# A nanobody against 3-phosphoglycerate kinase, variant by variant

The surface this nanobody covers is a patch of β-strands and adjoining loop, where hydrophobic side chains lie among polar and acidic ones. It belongs to a Pseudomonadaceae protein listed as 3-phosphoglycerate kinase, and the sequence may represent just one domain. All structures and effects described here come from a structural model, so they are plausible predictions that no experiment has checked.

Target sequence: MNTNKMLCLAFAALPLSAQAFPIELEKTLNGAEVSASTQEVDFNMGAVQLVNYGQKAAECTAVFRNGPESPRTRKVTLQPGKDALLTGRFTAQVIKMRIKVTCKPV

Starting nanobody: QVQLVESGGGLVRTGGSLRLSCAASGSLSGLAVMKWYRQAPGLQREWIATIMINGGTVYASSVEGRFTGSRENEETVYLYLNNLEPEDTAVYYCEVTDYARGRTYWGQGTQVTVSS

Numbering runs sequentially along each chain, not by an antibody scheme. The binder starts with Leu31 and Lys35 of CDR1 against the target's Val41, Leu85 and Asp83. CDR2 and framework Trp47 cover the area around target Val51, while Tyr99 of CDR3 meets target Asp83, Ala84 and Leu85.

Each variant is built on, and compared with, the best design so far, called the incumbent. Substitutions are always in the binder, and the residues they contact are the target's.

1. Q: What does V33I/M52L/V58P do? Binder Val33 grazes Gln49 and Asp83, Met52 rests on Ser35, Ser37, Gln49 and Val51, and Val58 on Ser35, Val51 and Tyr53. A: The predicted effect is strongly negative. No reliable binding pose emerges. Proline may distort the binder's strand, and branched leucine may fit less well than flexible methionine.

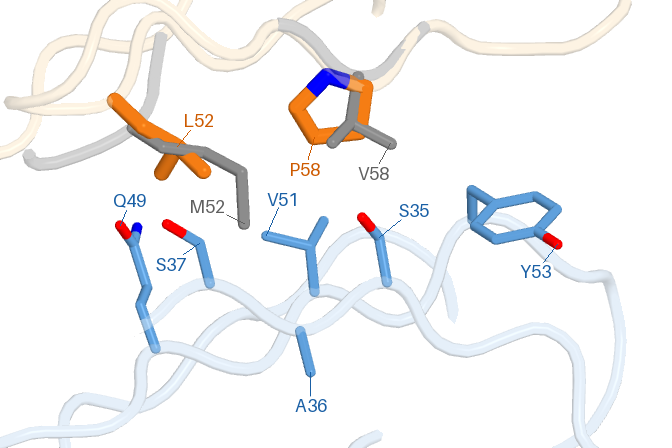
M52L and V58P laid onto the earlier pose near Ser35, Gln49, Val51 and Tyr53, with old side chains gray, new ones orange and target residues blue. Only one of the repeated predictions is pictured each time, with dashes for its possible hydrogen bonds; only those that persist from model to model count as bonds in the text.

2. Q: How does N54D/G56K fare? In CDR2, Asn54 hydrogen-bonds to target Ser37, and Gly56 has no lasting contact. A: It is predicted to be beneficial and becomes the incumbent. Asp54 keeps the hydrogen bond and also packs against Ser37, Lys56 brushes Ala36 and Ser37, and binder Ile53 gains packing on Gln49. A carboxylate is a good partner for a serine hydroxyl, which may help, though the substitutions are not tested separately.

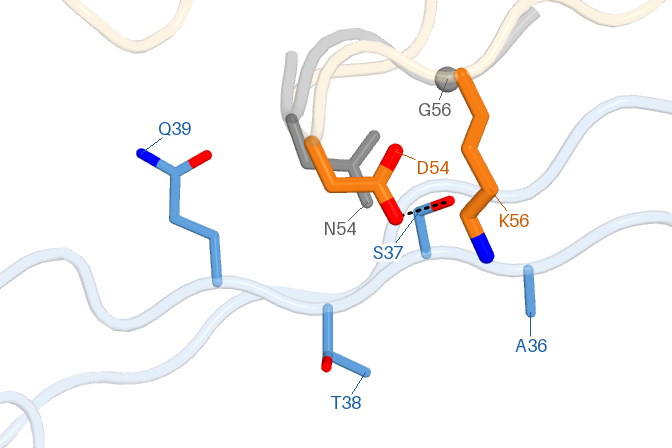
N54D and G56K beside target Ala36, Ser37, Thr38 and Gln39.

3. Q: What about G30P/T50N/Y99F? Binder Gly30 skims Gln39, Thr50 sits on Val51, and Tyr99 hydrogen-bonds to Asp83 while packing on Ala84 and Leu85. A: The predicted effect is negative. Phe99 keeps the packing but, lacking a hydroxyl, loses the hydrogen bond. Asn50 forms its own bond to Asp83, Pro30 has no steady contact, and binder Met52 leaves Ala36. The missing hydroxyl is one plausible cost.

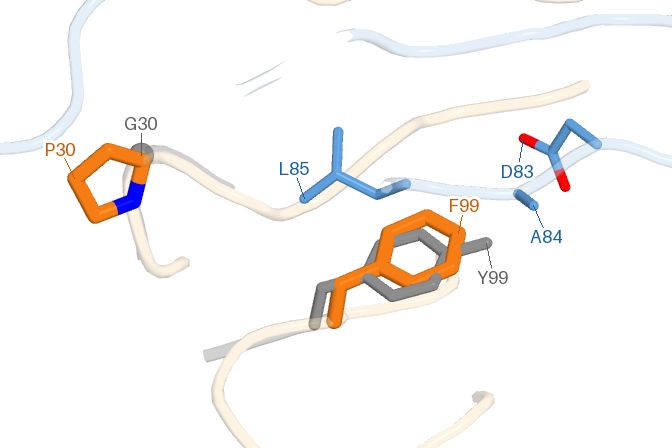
Close-up of Y99F and G30P, with target Asp83, Ala84 and Leu85.

4. Q: What follows from G30Y/T50W/Y59I? Binder Gly30 and Tyr59 lie lightly against Gln39 and Tyr53 respectively, and Thr50 packs on Val51. A: This variant is predicted to be strongly deleterious. Tyr30 reaches Val41, Trp50 spreads across Val51, Gly81, Lys82 and Asp83, and Ile59 makes no lasting contact. Meanwhile binder Trp47 loses Val51, Met52 loses Ala36 and Tyr99 loses Ala84, suggesting that the bulky indole pushes its neighbors off the target.

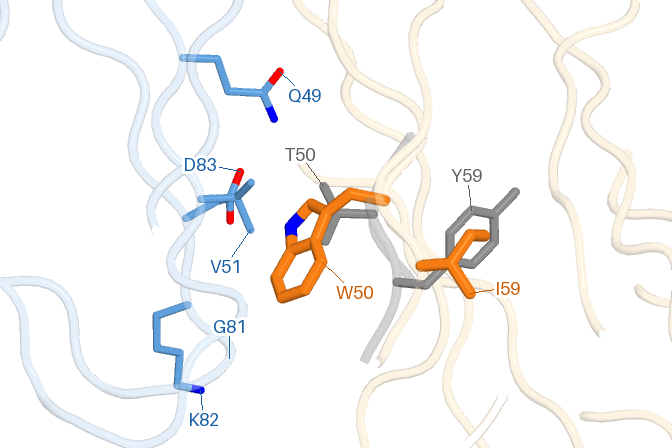
T50W and Y59I, shown with target Val51, Gly81, Lys82 and Asp83.

5. Q: How does the model treat D54E/Y99R? Binder Asp54 bonds to and packs on Ser37, and Tyr99 engages Asp83, Ala84 and Leu85. A: The predicted effect is sharply negative, with no dependable pose. Arginine could in principle pair with Asp83, but it probably substitutes poorly for a ring on a hydrophobic patch. Glutamate may also overreach Ser37.

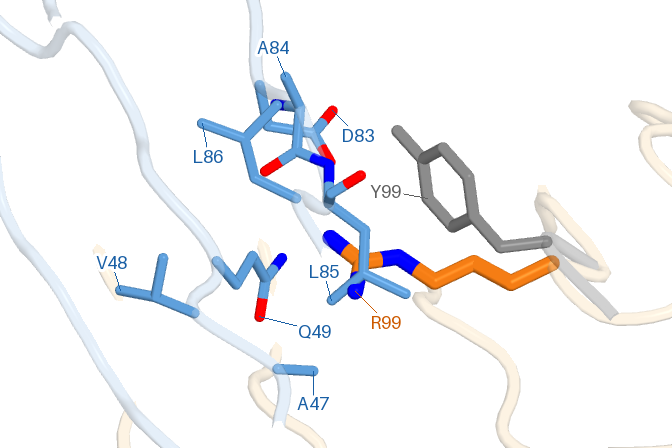
Y99R laid onto the earlier pose, near target Gln49, Asp83, Ala84 and Leu85.

6. Q: And I53A/Y59F/Y99R? Binder Ile53 packs on Gln39 and Gln49, with a backbone hydrogen bond to the latter. Tyr59 grazes Tyr53, and Tyr99 covers Asp83 through Leu85. A: These substitutions are predicted to be highly deleterious, and the model again cannot place the binder with confidence. Arg99 is the shared suspect, although alanine also removes most of the side chain that met the two glutamines.

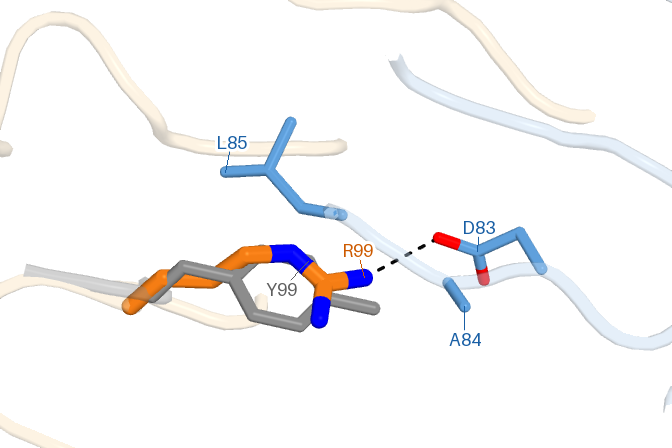
Y99R with target Asp83, Ala84 and Leu85.

7. Q: Where does K35N/V58Q/Y99V lead? Binder Lys35 forms a salt bridge with Asp83, Tyr99 hydrogen-bonds to the same residue, and Val58 lies on Ser35, Val51 and Tyr53. A: To a large negative predicted effect and a different pose. Val99 now occupies the patch Val58 held, Gln58 lands on Leu85, and Asn35 only brushes Gln39. Removing both partners of Asp83 probably takes away what oriented the binder.

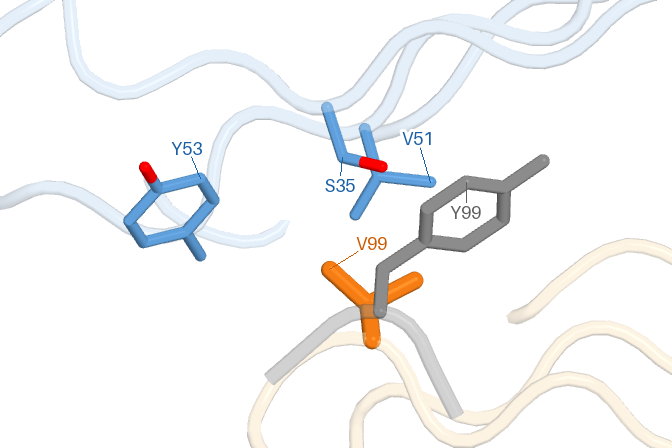
Y99V near target Ser35, Val51 and Tyr53, with the old binder laid onto the new pose.

8. Q: What comes of V33I/K56D/R103E? Binder Val33 packs on Gln49, Lys56 skims Ala36 and Ser37, and Arg103 in CDR3 has no steady partner. A: The combination is predicted to be neutral, so the incumbent stays. Ile33 still packs on Gln49, and neither new acid holds a contact. Binder Met52 picks up Ser35, and Ile53 picks up Thr38. Charge seems to matter little at these two peripheral sites, and Ile33 now looks an unlikely cause of the first variant's result.

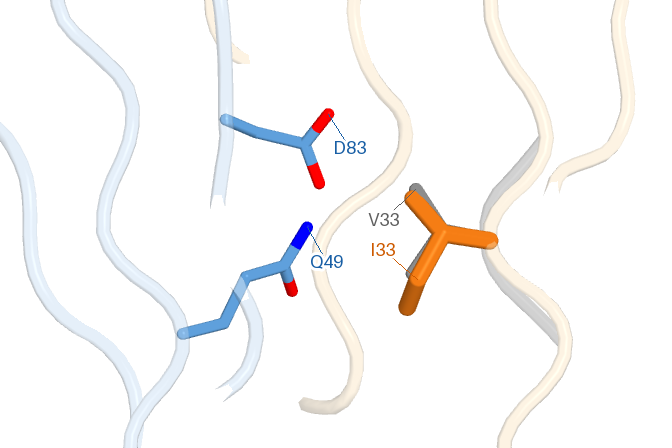
V33I beside target Gln49 and Asp83.

9. Q: What is the effect of G30R/V33L/I53H? Binder Gly30 grazes Gln39, Val33 rests on Gln49, and Ile53 contacts both glutamines. A: The predicted effect is positive, and this becomes the incumbent. Arg30 packs on Val41, hydrogen-bonds to the backbone of Glu40 and Val41, and bonds to Gln39 through its own backbone. His53 hydrogen-bonds to Gln39 and keeps the backbone bond to Gln49. Leu33 and binder Lys35 pack on Asp83, while Asp54 loses its packing on Ser37. The added hydrogen bonds along the target strand are a likely source of the gain.

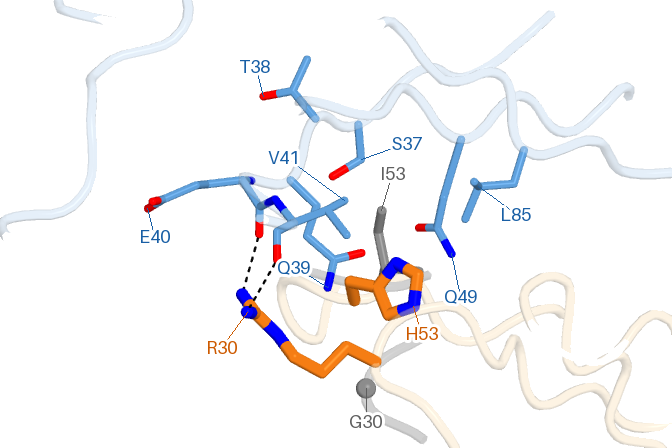
I53H and G30R with target Gln39, Glu40, Val41 and Gln49.

10. Q: How about R30L/L33R/K35D? Binder Arg30 holds the stretch from Gln39 to Val41, Leu33 packs on Asp83, and Lys35 pairs with that aspartate. A: A strongly negative effect is predicted, and no credible pose is found. Asp35 would put like charges where the salt bridge was, and leucine cannot reproduce arginine's side-chain hydrogen bonds. Arg33 apparently does not compensate.

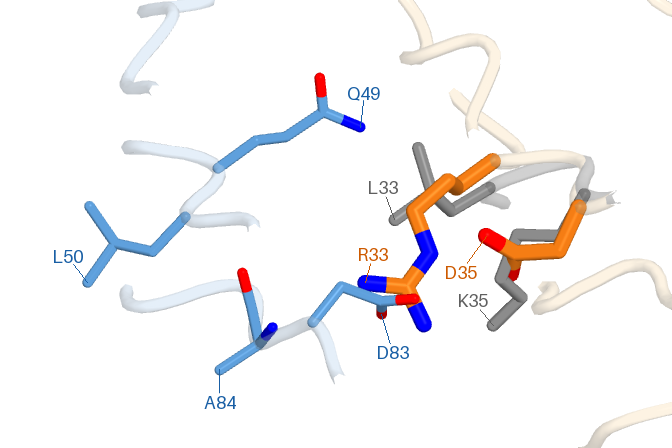
L33R and K35D laid onto the earlier pose, near target Gln49, Asp83 and Ala84.

11. Q: What happens with L31I/Y99S? Binder Leu31 lies on Val41 and Leu85. Tyr99 packs on Ala84 and Leu85 and bonds to both the side chain and backbone of Asp83. A: The pair is predicted to be severely deleterious, leaving the pose uncertain. Serine has a hydroxyl but neither the reach nor the surface of tyrosine. Both substitutions border Leu85, so together they may uncover it.

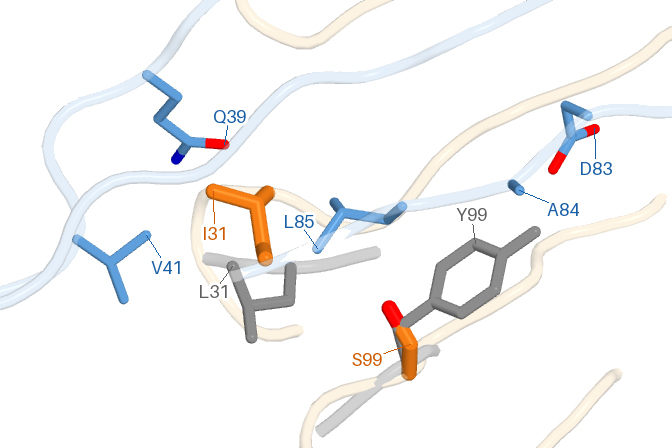
L31I and Y99S laid onto the earlier pose, near target Val41, Asp83 and Leu85.

12. Q: What does T50I/H53D bring? Binder Thr50 touches Val51, and His53 hydrogen-bonds to Gln39 and, through its backbone, to Gln49. A: The predicted effect is heavily negative, with no trustworthy pose to inspect. Aspartate may be costly to bury near the glutamines, especially beside the binder's own Asp54, and isoleucine may crowd position 50.

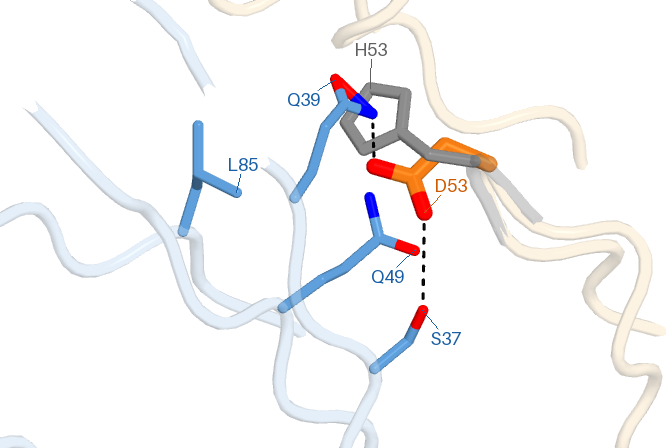
H53D with target Ser37, Gln39, Gln49 and Leu85.

13. Q: How does L33G/D54P/Y59T compare? Binder Leu33 packs on Asp83, Asp54 bonds to Ser37, and Tyr59 just reaches Tyr53. A: It is predicted to be very deleterious. Gly33, Pro54 and Thr59 make only glancing contacts. Binder His53 shifts its backbone bond from Gln49 to Ser37, and Tyr99 loses Ala84 and the backbone of Asp83. Proline may reshape CDR2 while glycine leaves a gap.

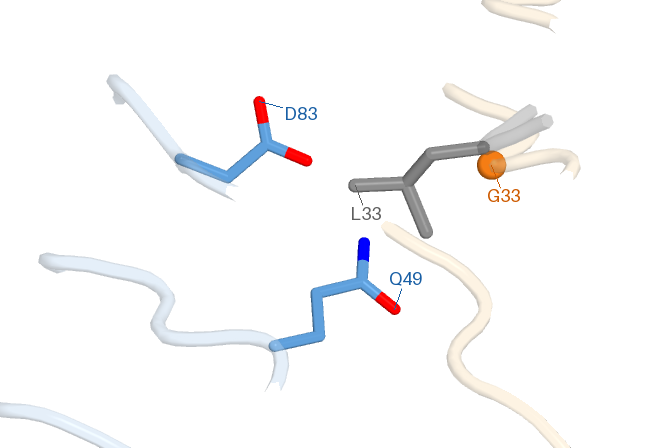
L33G beside target Gln49 and Asp83.

14. Q: What about L33T/H53L/T104S? Binder Leu33 sits on Asp83, His53 bonds to Gln39 and Gln49, and Thr104 has no lasting contact. A: The variant is predicted to be beneficial and takes over as incumbent. Thr33 hydrogen-bonds to Gln49, Leu53 packs on it and keeps the backbone bond, and Ser104 still has no steady partner. Binder Met52 trades Ser37 for Ser35, Asp54 swaps its Ser37 bond for packing, and Arg30 loses its bond to Gln39. A closer fit around Gln49 seems to outweigh those losses.

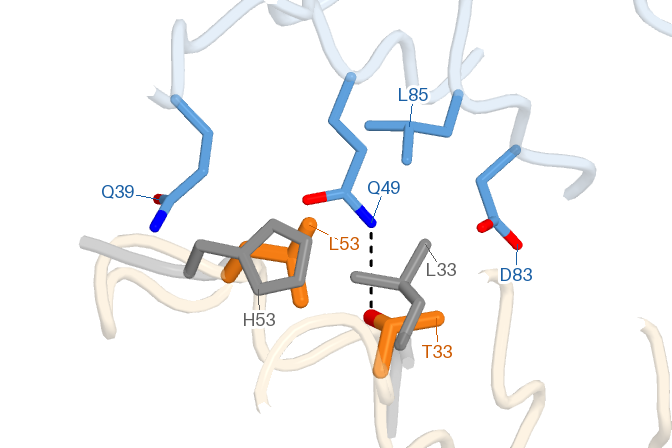
H53L and L33T with target Gln39, Gln49, Asp83 and Leu85.

15. Q: What does L31F/L53F do? Binder Leu31 covers Val41 and Leu85, and Leu53 holds Gln49. A: The predicted effect is negative. Both rings keep the old contacts, with Phe31 adding Gln39 and Phe53 adding Leu85. Binder Asp54 trades packing for a hydrogen bond to Ser37, and Tyr99 bonds to the Asp83 backbone. These contacts do not explain the decline, though two rings near Leu85 could be crowded.

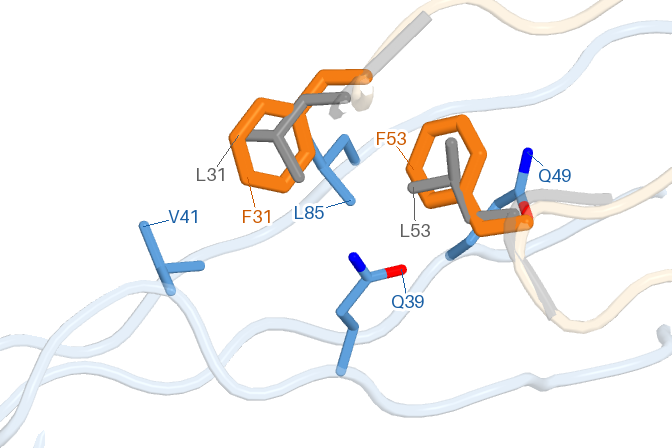
L53F and L31F with target Gln39, Val41, Gln49 and Leu85.

16. Q: How does T50W/M52Q/Y99V fare? Binder Thr50 packs on Val51, Met52 spans Ser35, Ala36, Gln49 and Val51, and Tyr99 meets Asp83 through Leu85. A: The predicted effect is strongly negative, and the model settles on no convincing pose. Trp50 and Val99 have each appeared in a poor variant before, and glutamine would put a polar amide against hydrophobic Val51.

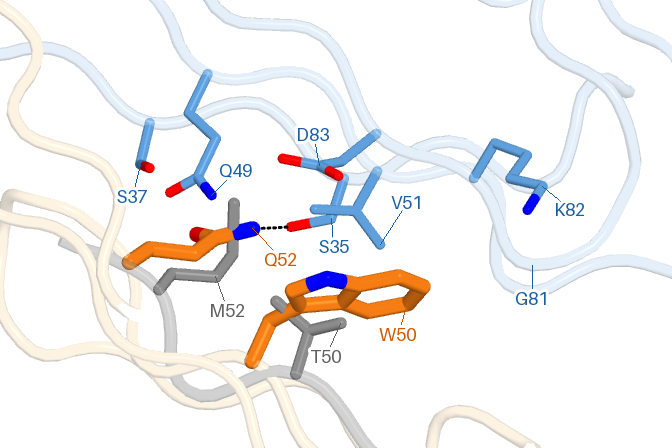
M52Q and T50W with target Ser35, Gln49, Val51 and Asp83.

The best design overall is variant 14, which differs from the start by G30R/V33T/I53L/N54D/G56K/T104S. It is predicted to be far better than the starting nanobody, and its modelled interface is confident.

Final sequence: QVQLVESGGGLVRTGGSLRLSCAASGSLSRLATMKWYRQAPGLQREWIATIMLDGKTVYASSVEGRFTGSRENEETVYLYLNNLEPEDTAVYYCEVTDYARGRSYWGQGTQVTVSS

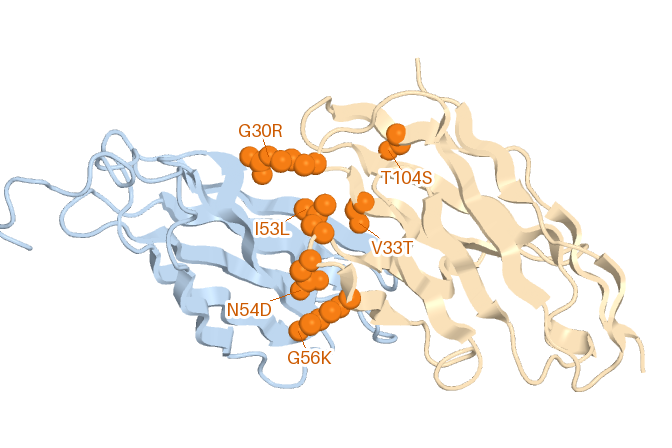
The whole final complex, with the target pale blue, the binder pale orange and the side chains that differ from the start as orange spheres.

So what does this target want from a binder? Every variant combines substitutions, so the preferences at single positions are inferences. At target Asp83, the predictions favor a lysine at binder position 35 for the salt bridge and a tyrosine at 99, whose ring also covers Ala84 and Leu85. Around target Val51 and Tyr53, they favor keeping Trp47, a small Thr50, a flexible Met52 and a compact Val58.

Along the target strand carrying Val41, they favor Arg30 for its hydrogen bonds to the backbone, with Leu31 packing alongside. Target Gln49 is well served by Thr33 and Leu53, and Ser37 by Asp54. Binder positions 56, 103 and 104 appear tolerant.

The predictions disfavor variants that replace Tyr99 or Lys35, enlarge position 50, put proline in CDR2, or place alanine or aspartate at 53. Larger aromatic side chains at 31 and 53 together also fare worse, even though they touch more of the target.